Our starting design is a minibinder of 66 residues, and its target is a PRD domain-containing protein from Bacillaceae.

The target: MELQELENRLNILLEQEVIDEHAYAVTIDAYKEVINLLNIERLEQGEMLFTHLPMALTRIGNGEEVEGPDSGMMQEVKNSSNYPKAKSLLGFVERNWVKSLPQEEKDFLKLHFTNVLNINEGVK

The starting binder: SAEELLEKMKEIMEKAENPFKKLFKKRIYEVMERQFKKVEAKGSPEEDEKLEKLLKLILEIFEAFA

Folding the sequences together gives this model.
């Protein structure tokens, strides 16, 4: 997935009002941060992450609760060599979103960023 | 139809074996189901067409991430 493909998808989500403009902007910036961190131009299997992220941010901004991963899923992700980078990306999202994220979403994002980083680690 | 696209998403979500992939699909499905009900209540052909474009996009992602 390249930036233009992501933009095309996000435009569909925004047009349908399932995401807001702030969530759109944070998602674009998060994609650019991931690409820069990995030093790649094309992100493999990022479509689901960057579809979910703006929807989750929008739901949380509207005061909705979101389901997080269970403790078993989190235990495995904490053992990944990419977990520190995943935490850094979560911090980037939090700074750009400005609003507080519930622990359930923090855990979900750490899990998802770790998985995407693991997938793209061997592509370089 | 929008209803058929949404039902296919639900089927893929329910058949998912990976707990992470299933949770992820569940969270998106909730948004899609809500959007479907919102657009259905409007009864506008233009809004129906936009909804189908959205649902086709999401279904493609669900199938690729199965």
């Amino acid at each position: 997935m390249e930036l233009q493909e992501l933009e095309n998808r996000l435009n569909i989500l925004l047009e349908q009002e399932v995401i807001d403009e702030h969530a759109y902007a944070v998602t674009i910036d998060a994609y650019k941060e991931v690409i820069n961190l990995l030093n790649i131009e094309r992100l493999e299997q990022g479509e689901m992450l960057f579809t979910h992220l703006p929807m989750a941010l929008t739901r949380i901004g509207n005061g909705e609760e979101v389901e997080g991963p269970d403790s078993g899923m989190m235990q495995e992700v904490k053992n990944s060599s990419n977990y520190p980078k995943a935490k850094s990306l979560l911090g980037f999202v939090e700074r750009n979103w400005v609003k507080s994220l519930p622990q359930e979403e923090k855990d979900f994002l750490k899990l998802h960023f770790t998985n995407v980083l693991n997938i793209n680690e061997g592509v370089k | 139809s929008a209803e058929e696209l949404l039902e296919k998403m639900k089927e893929i979500m329910e058949k998912a074996e990976n707990p992470f992939k299933k949770l992820f699909k569940k969270r998106i499905y909730e948004v899609m189901e809500r959007q479907f009900k919102k657009v259905e209540a409007k009864g506008s052909p233009e809004e129906d067409e936009k909804l189908e474009k959205l649902l086709k996009l999401i279904l493609e992602i669900f199938e690729a991430f199965a």

Every structure we look at is computed, and every verdict on binding comes from those models rather than from measurement.

The binder lays its second and third helices against the target. At one end of the second helix, Phe20, Leu23 and Phe24 cover a patch that includes the target's Phe108, Leu111 and His112. In the middle, Ile28, Val31 and Met32 gather around the target's Met55, and farther along Gln35 hydrogen-bonds to the target's Gln16. From the third helix, Leu54 and Leu57 lean on the target's Ile12, while Ile61, Phe62 and Phe65 meet the target's Met48. Each substitution that follows is made in the binder, on the best design so far.

## Design 1: positions 30 and 57

The variant with glutamate 30 to phenylalanine and leucine 57 to alanine shows essentially unchanged predicted binding. Phe30 rests against the target's Arg59 where glutamate made a salt bridge, and Ala57 all but lets go of the target's Arg9 and Ile12. Either both substitutions are tolerated or they offset each other. We stay with the starting design.

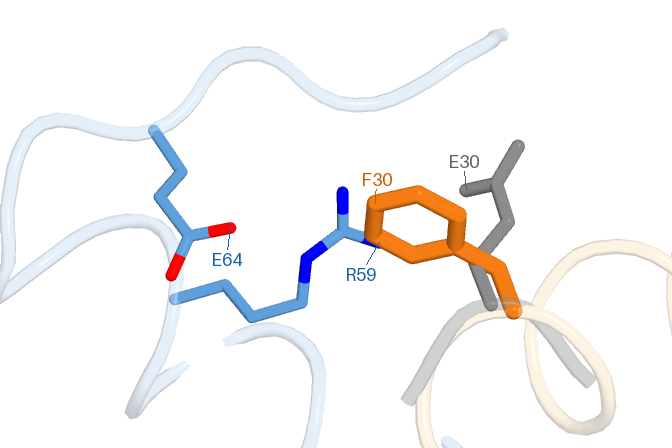
Glutamate 30 to phenylalanine near the target's Arg59 and Glu64, with the old side chain gray, the new one orange and target residues blue. The close-ups each come from a single predicted structure, whose polar contacts are dashed; a bond that most other predictions lack is treated as absent in the text.

## Design 2: positions 27 and 58

Arginine 27 to methionine with isoleucine 58 to aspartate brings a large loss in predicted affinity. Arg27 made hydrogen bonds and a salt bridge to the target's Glu105; methionine retains only contact with the target's His52. Asp58 pairs with the target's Arg9, but puts a charge near the greasy Leu13 and Met55 there, which may be costly. Neither substitution is kept.

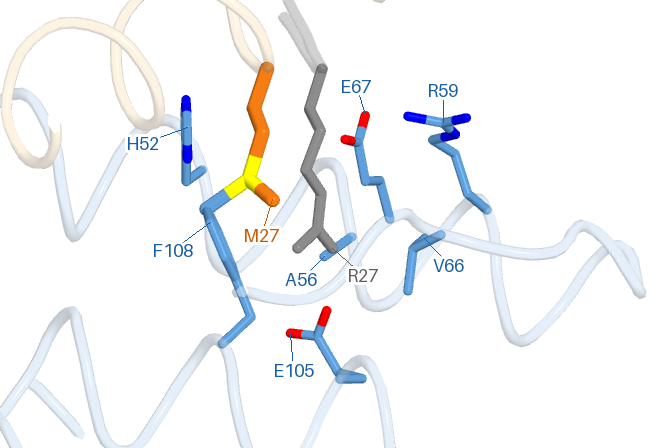
Arginine 27 to methionine, with the target's His52, Glu67, Glu105 and Phe108.

## Design 3: positions 20 and 25

Under phenylalanine 20 to arginine and lysine 25 to methionine, the computed affinity moves upward. Arg20 gives up the ring's contacts with the target's His112 and Asn115, but still lies along Leu111 and adds a salt bridge to Glu76. Position 25 only grazes the target's Met48 either way, so the new charge pair is the likelier, though unproven, explanation. This becomes the best design so far.

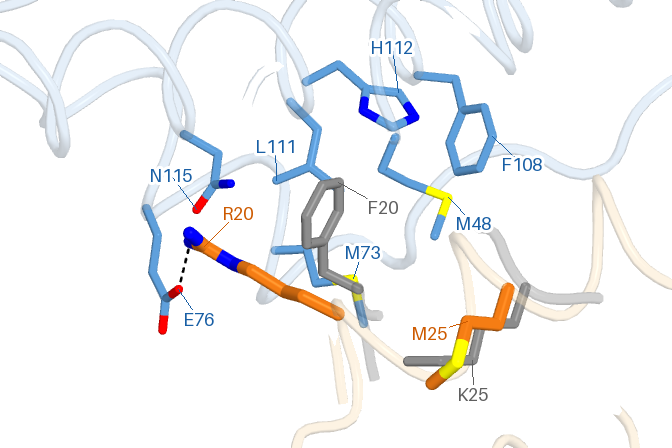
Phenylalanine 20 to arginine and lysine 25 to methionine, with the target's Met48, Glu76 and Leu111.

## Design 4: positions 24 and 35

Here we model phenylalanine 24 to methionine and glutamine 35 to arginine, and the pair appears to enhance binding. Met24 touches the same target residues as the ring did, Met48, Phe108, Leu111 and His112, perhaps fitting them more comfortably because it flexes. Arg35 preserves the hydrogen bonds to the target's Gln16 and adds a salt bridge to Glu17. We carry both forward.

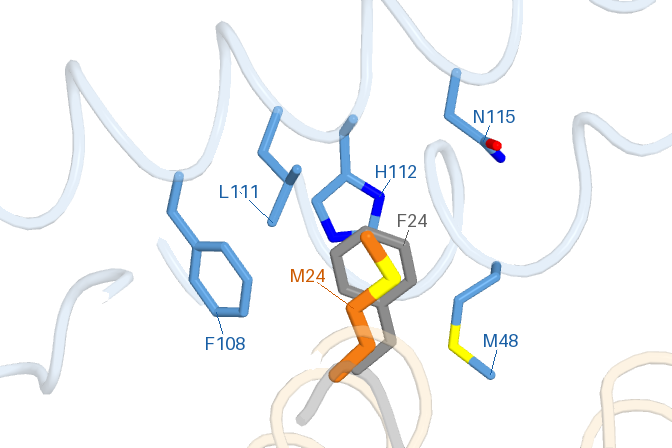
Phenylalanine 24 to methionine among the target's Met48, Phe108, Leu111 and His112.

## Design 5: positions 31 and 57

Valine 31 to alanine with leucine 57 to isoleucine is predicted to be unfavorable. Val31 sat against the target's Val18, Met55 and Arg59, whereas alanine scarcely reaches Met55. Ile57 holds the target's Ile12 but loses Arg9. Since even alanine was accommodated at 57 earlier, I suspect the gap left at 31. We set this design aside.

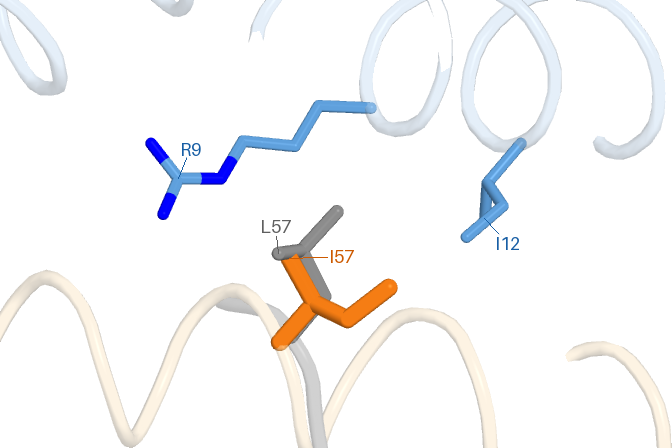
Leucine 57 to isoleucine beside the target's Arg9 and Ile12.

## Design 6: positions 23 and 27

The variant with leucine 23 to methionine and arginine 27 to alanine shows better predicted binding. Met23 keeps the target's Met73 and Phe108 and trades Glu67 for the loop residues Gly68 and Pro69. Ala27 touches only the target's Phe108. Arginine's hydrogen bond and salt bridge are gone, but so is a positive charge close to the target's Arg59, and that relief may help. This is now the best design so far.

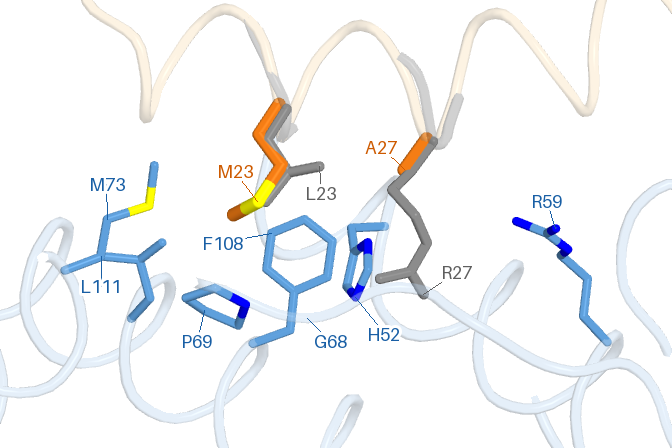
Leucine 23 to methionine and arginine 27 to alanine, with the target's Arg59, Gly68, Pro69, Met73 and Phe108.

## Design 7: positions 28 and 53

With isoleucine 28 to glutamine and lysine 53 to isoleucine, we see a loss in computed affinity. Ile28 nestled among the target's Met48, Thr51 and Met55; glutamine reaches only Met48, and its polar amide probably suits this largely nonpolar spot poorly. Position 53 shifts from the target's Ile12 to Gln16. We keep neither.

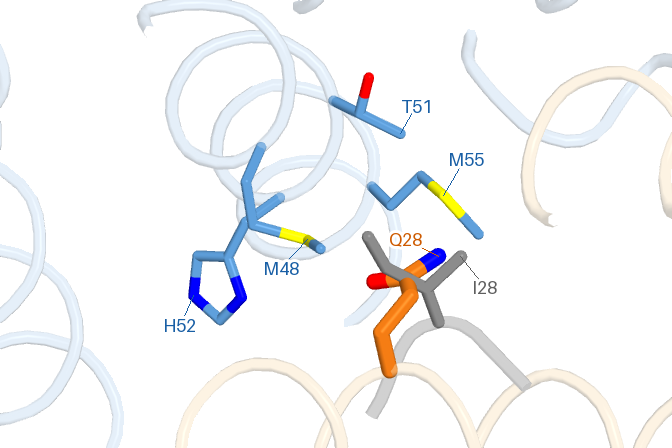
Isoleucine 28 to glutamine, with the target's Met48, Thr51 and Met55.

## Design 8: positions 34 and 44

Under arginine 34 to lysine and serine 44 to isoleucine, the predicted affinity hardly moves. Lys34 maintains the salt bridge to the target's Glu64, so either positive side chain seems to serve. Position 44, in a binder loop, makes no lasting contact before or after. The best design so far stands.

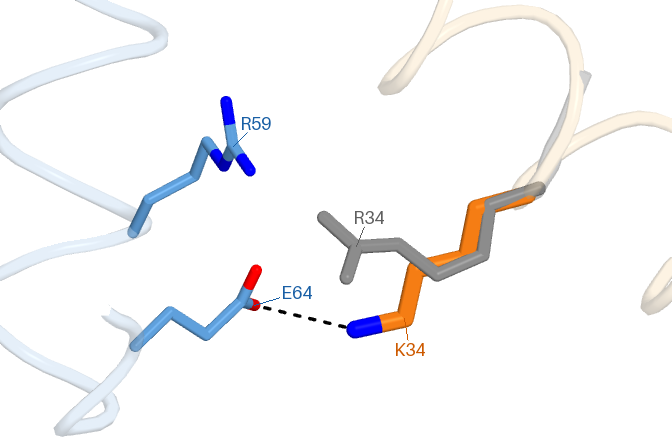
Arginine 34 to lysine near the target's Arg59 and Glu64.

## Design 9: positions 24 and 53

Modeling methionine 24 to valine with lysine 53 to glutamine suggests impaired binding. The shorter valine loses the target's Leu111 while picking up Met48 and His52, and the binder's Met23 and Ala27 each lose a partner. Gln53 still touches the target's Ile12. The patch may need a longer side chain at 24, and we discard the pair.

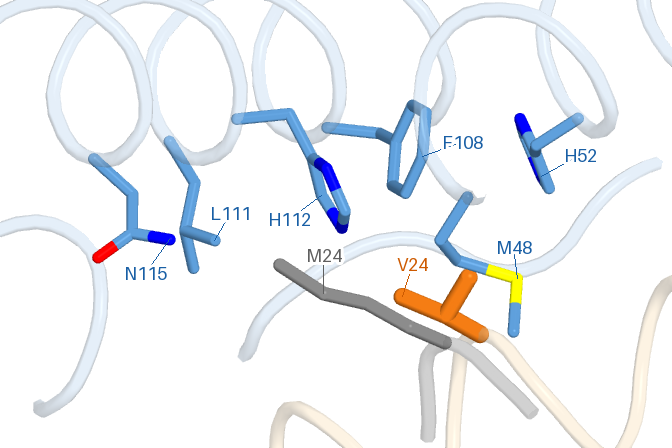
Methionine 24 to valine, with the target's Met48, His52, Phe108 and Leu111.

## Design 10: positions 28 and 53

Isoleucine 28 to methionine with lysine 53 to leucine comes out unfavorable in the prediction. Met28 retains isoleucine's partners and adds the target's His52, so its own contacts do not explain the decline. Leu53 leaves the target's Ile12, and the binder's Lys26 and Glu30 lose their salt bridges, which may contribute. Neither substitution goes forward.

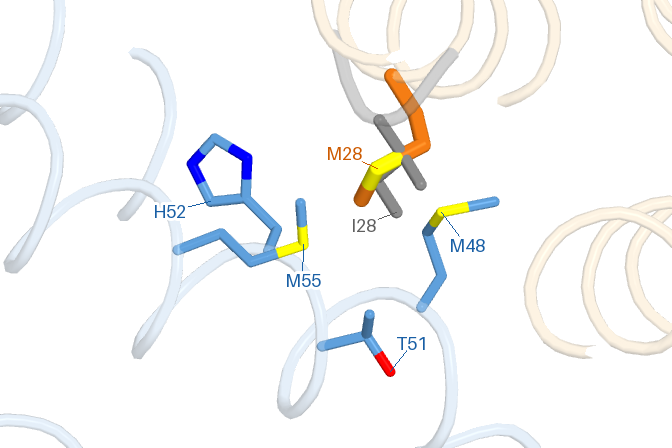
Isoleucine 28 to methionine, with the target's Met48, Thr51, His52 and Met55.

## Design 11: positions 25 and 54

The variant with methionine 25 to isoleucine and leucine 54 to serine shows much poorer predicted binding. Position 25 remains at the fringe of the target's Met48. Leu54 bridged the target's Ile12 and Gln16, and the small, polar serine meets only Gln16. That missing hydrophobic contact is the more plausible cause. We drop both.

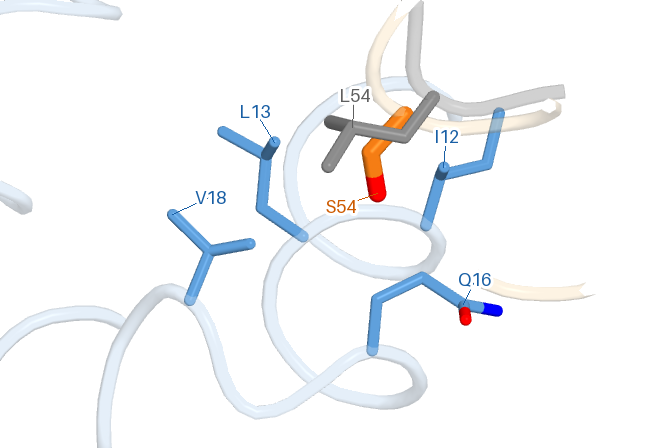
Leucine 54 to serine beside the target's Ile12 and Gln16.

## Design 12: positions 32 and 57

For methionine 32 to glutamate with leucine 57 to tyrosine, the model gives a large loss in affinity. Glu32 nearly abandons the target's Met55, putting a charge where two methionines met. Tyr57 adds contact with the target's Leu13 and a hydrogen bond to Thr51, yet its bulk may unsettle the fit. We cannot divide the blame, and keep neither.

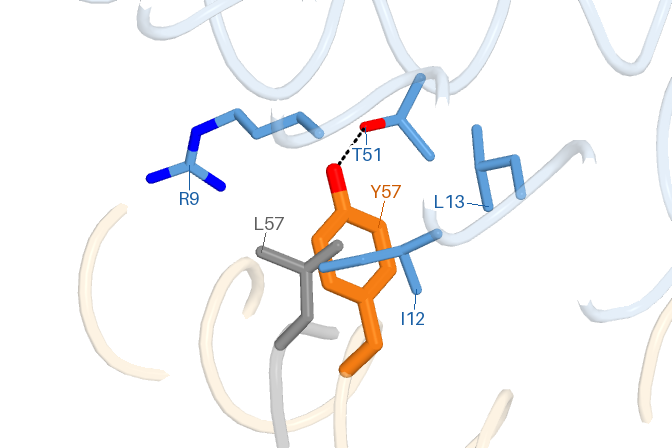
Leucine 57 to tyrosine, with the target's Arg9, Ile12, Leu13 and Thr51.

## Design 13: positions 35 and 48

Under arginine 35 to glutamine and aspartate 48 to methionine, the computed affinity stays about level. Gln35 loses the salt bridge to the target's Glu17 but still holds Val18 and the backbone of Gln16. The binder's position 48 stays clear of the target. That salt bridge looks dispensable, though the best design so far retains Arg35.

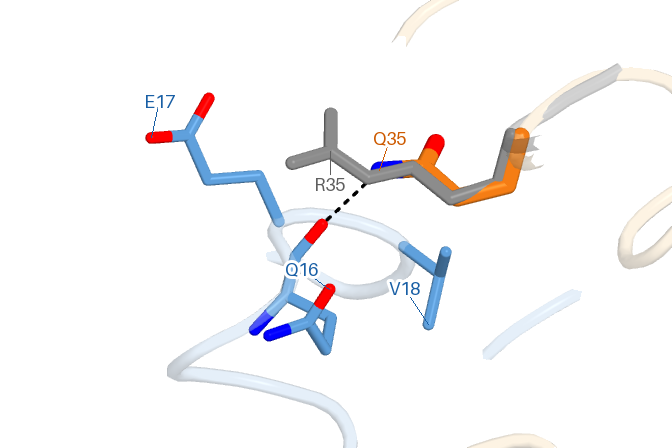
Arginine 35 to glutamine, with the target's Gln16, Glu17 and Val18.

## Design 14: positions 35 and 54

Next we model arginine 35 to asparagine and leucine 54 to tryptophan, which appear to impair binding severely. Asn35 seems too short for the hydrogen bonds to the target's Gln16. Trp54 keeps the target's Ile12 and Gln16 and adds Val18, but may crowd the site, as the binder's Met32 comes away from the target's Met55. Both are left behind.

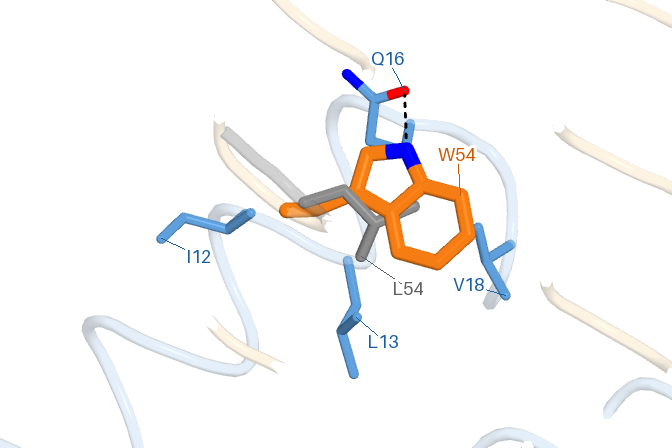
Leucine 54 to tryptophan, with the target's Ile12, Gln16 and Val18.

## Design 15: positions 35 and 51

Arginine 35 to glutamine with leucine 51 to isoleucine has no clear effect on predicted binding. Gln35 makes both hydrogen bonds to the target's Gln16, which position 51 merely brushes before and after. Glutamine again matches arginine, hinting that Met24 supplied the gain in design 4. We carry nothing new forward.

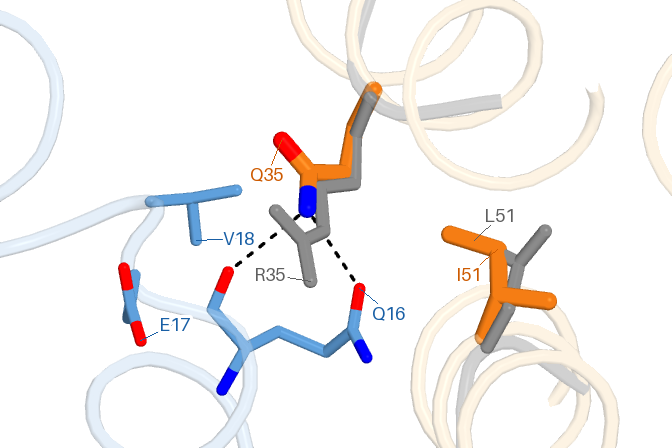
Arginine 35 to glutamine and leucine 51 to isoleucine, near the target's Gln16, Glu17 and Val18.

## Design 16: positions 24 and 57

The variant with methionine 24 to serine and leucine 57 to tyrosine shows poorer predicted binding. Ser24 loses the target's Phe108, Leu111 and His112 and touches only Met48, again suggesting that this position needs reach. Tyr57 adds the target's Leu13, but may carry its own cost. Neither is adopted.

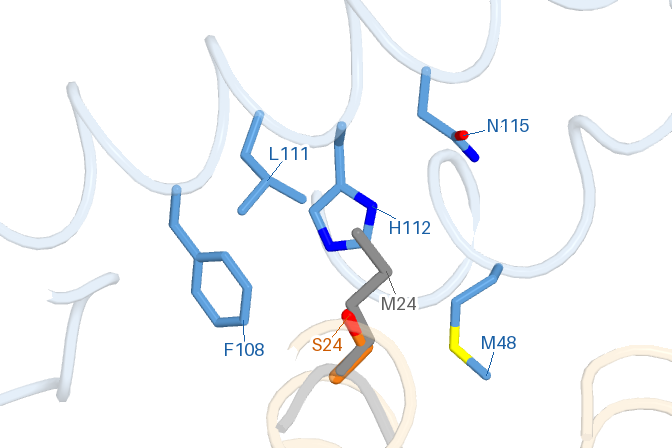
Methionine 24 to serine, with the target's Met48, Phe108, Leu111 and His112.

## Design 17: positions 34 and 54

Arginine 34 to histidine with leucine 54 to glutamate yields a loss in predicted affinity, and the binder shifts on the target. His34 exchanges the salt bridge to the target's Glu64 for contact with Val66 and Glu67. Glu54 leaves the target's Ile12 and Gln16 for Val18 and Met55, unlikely companions for a charge. The binder's Arg20 also loses its salt bridge. We keep neither substitution.

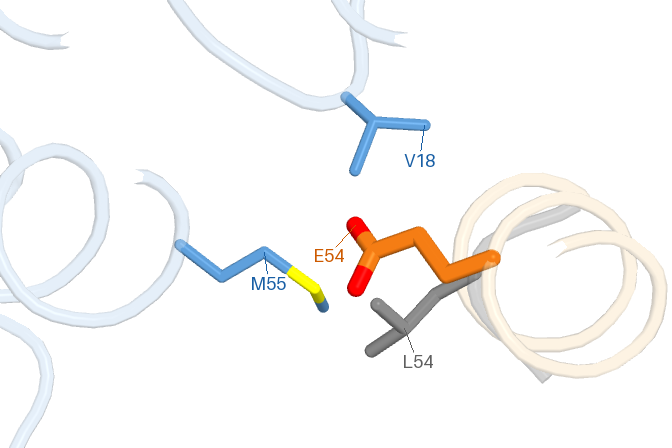
Leucine 54 to glutamate near the target's Val18 and Met55, with the old binder laid onto the new pose.

## What this target wants

The best design overall is design 6, with a confidently modeled interface and far better predicted binding than the start. It carries Arg20, Met23, Met24, Met25, Ala27 and Arg35.

Its sequence: SAEELLEKMKEIMEKAENPRKKMMMKAIYEVMERRFKKVEAKGSPEEDEKLEKLLKLILEIFEAFA

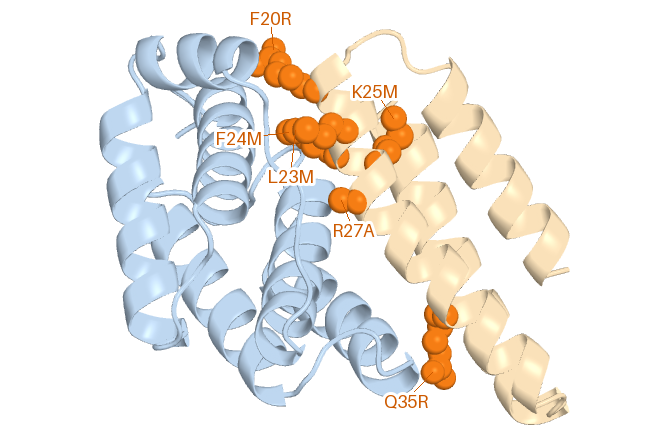
The final complex, target pale blue and binder pale orange, with side chains that differ from the start as orange spheres.

Because substitutions came in pairs, each lesson is an inference. Around the target's Phe108, the predictions favor long, flexible methionines at binder positions 23 and 24, a small alanine at 27, and an arginine at 20 reaching the target's Glu76. In the center, they favor Ile28, Val31 and Met32 against the target's Met55. At the target's Gln16, position 35 needs a long hydrogen-bonding side chain, either arginine or glutamine, and position 54 does best as leucine. Arginine or lysine serves at 34.

The predictions argue against shortening 24 or 31, placing polar or charged groups at 28, 32, 54 or 58, and putting bulky rings at 54 or 57. Every design that replaces Lys53 also fares worse. Above all, they favor well-fitted hydrophobic side chains in the middle and charges at the rim, over simply adding contacts.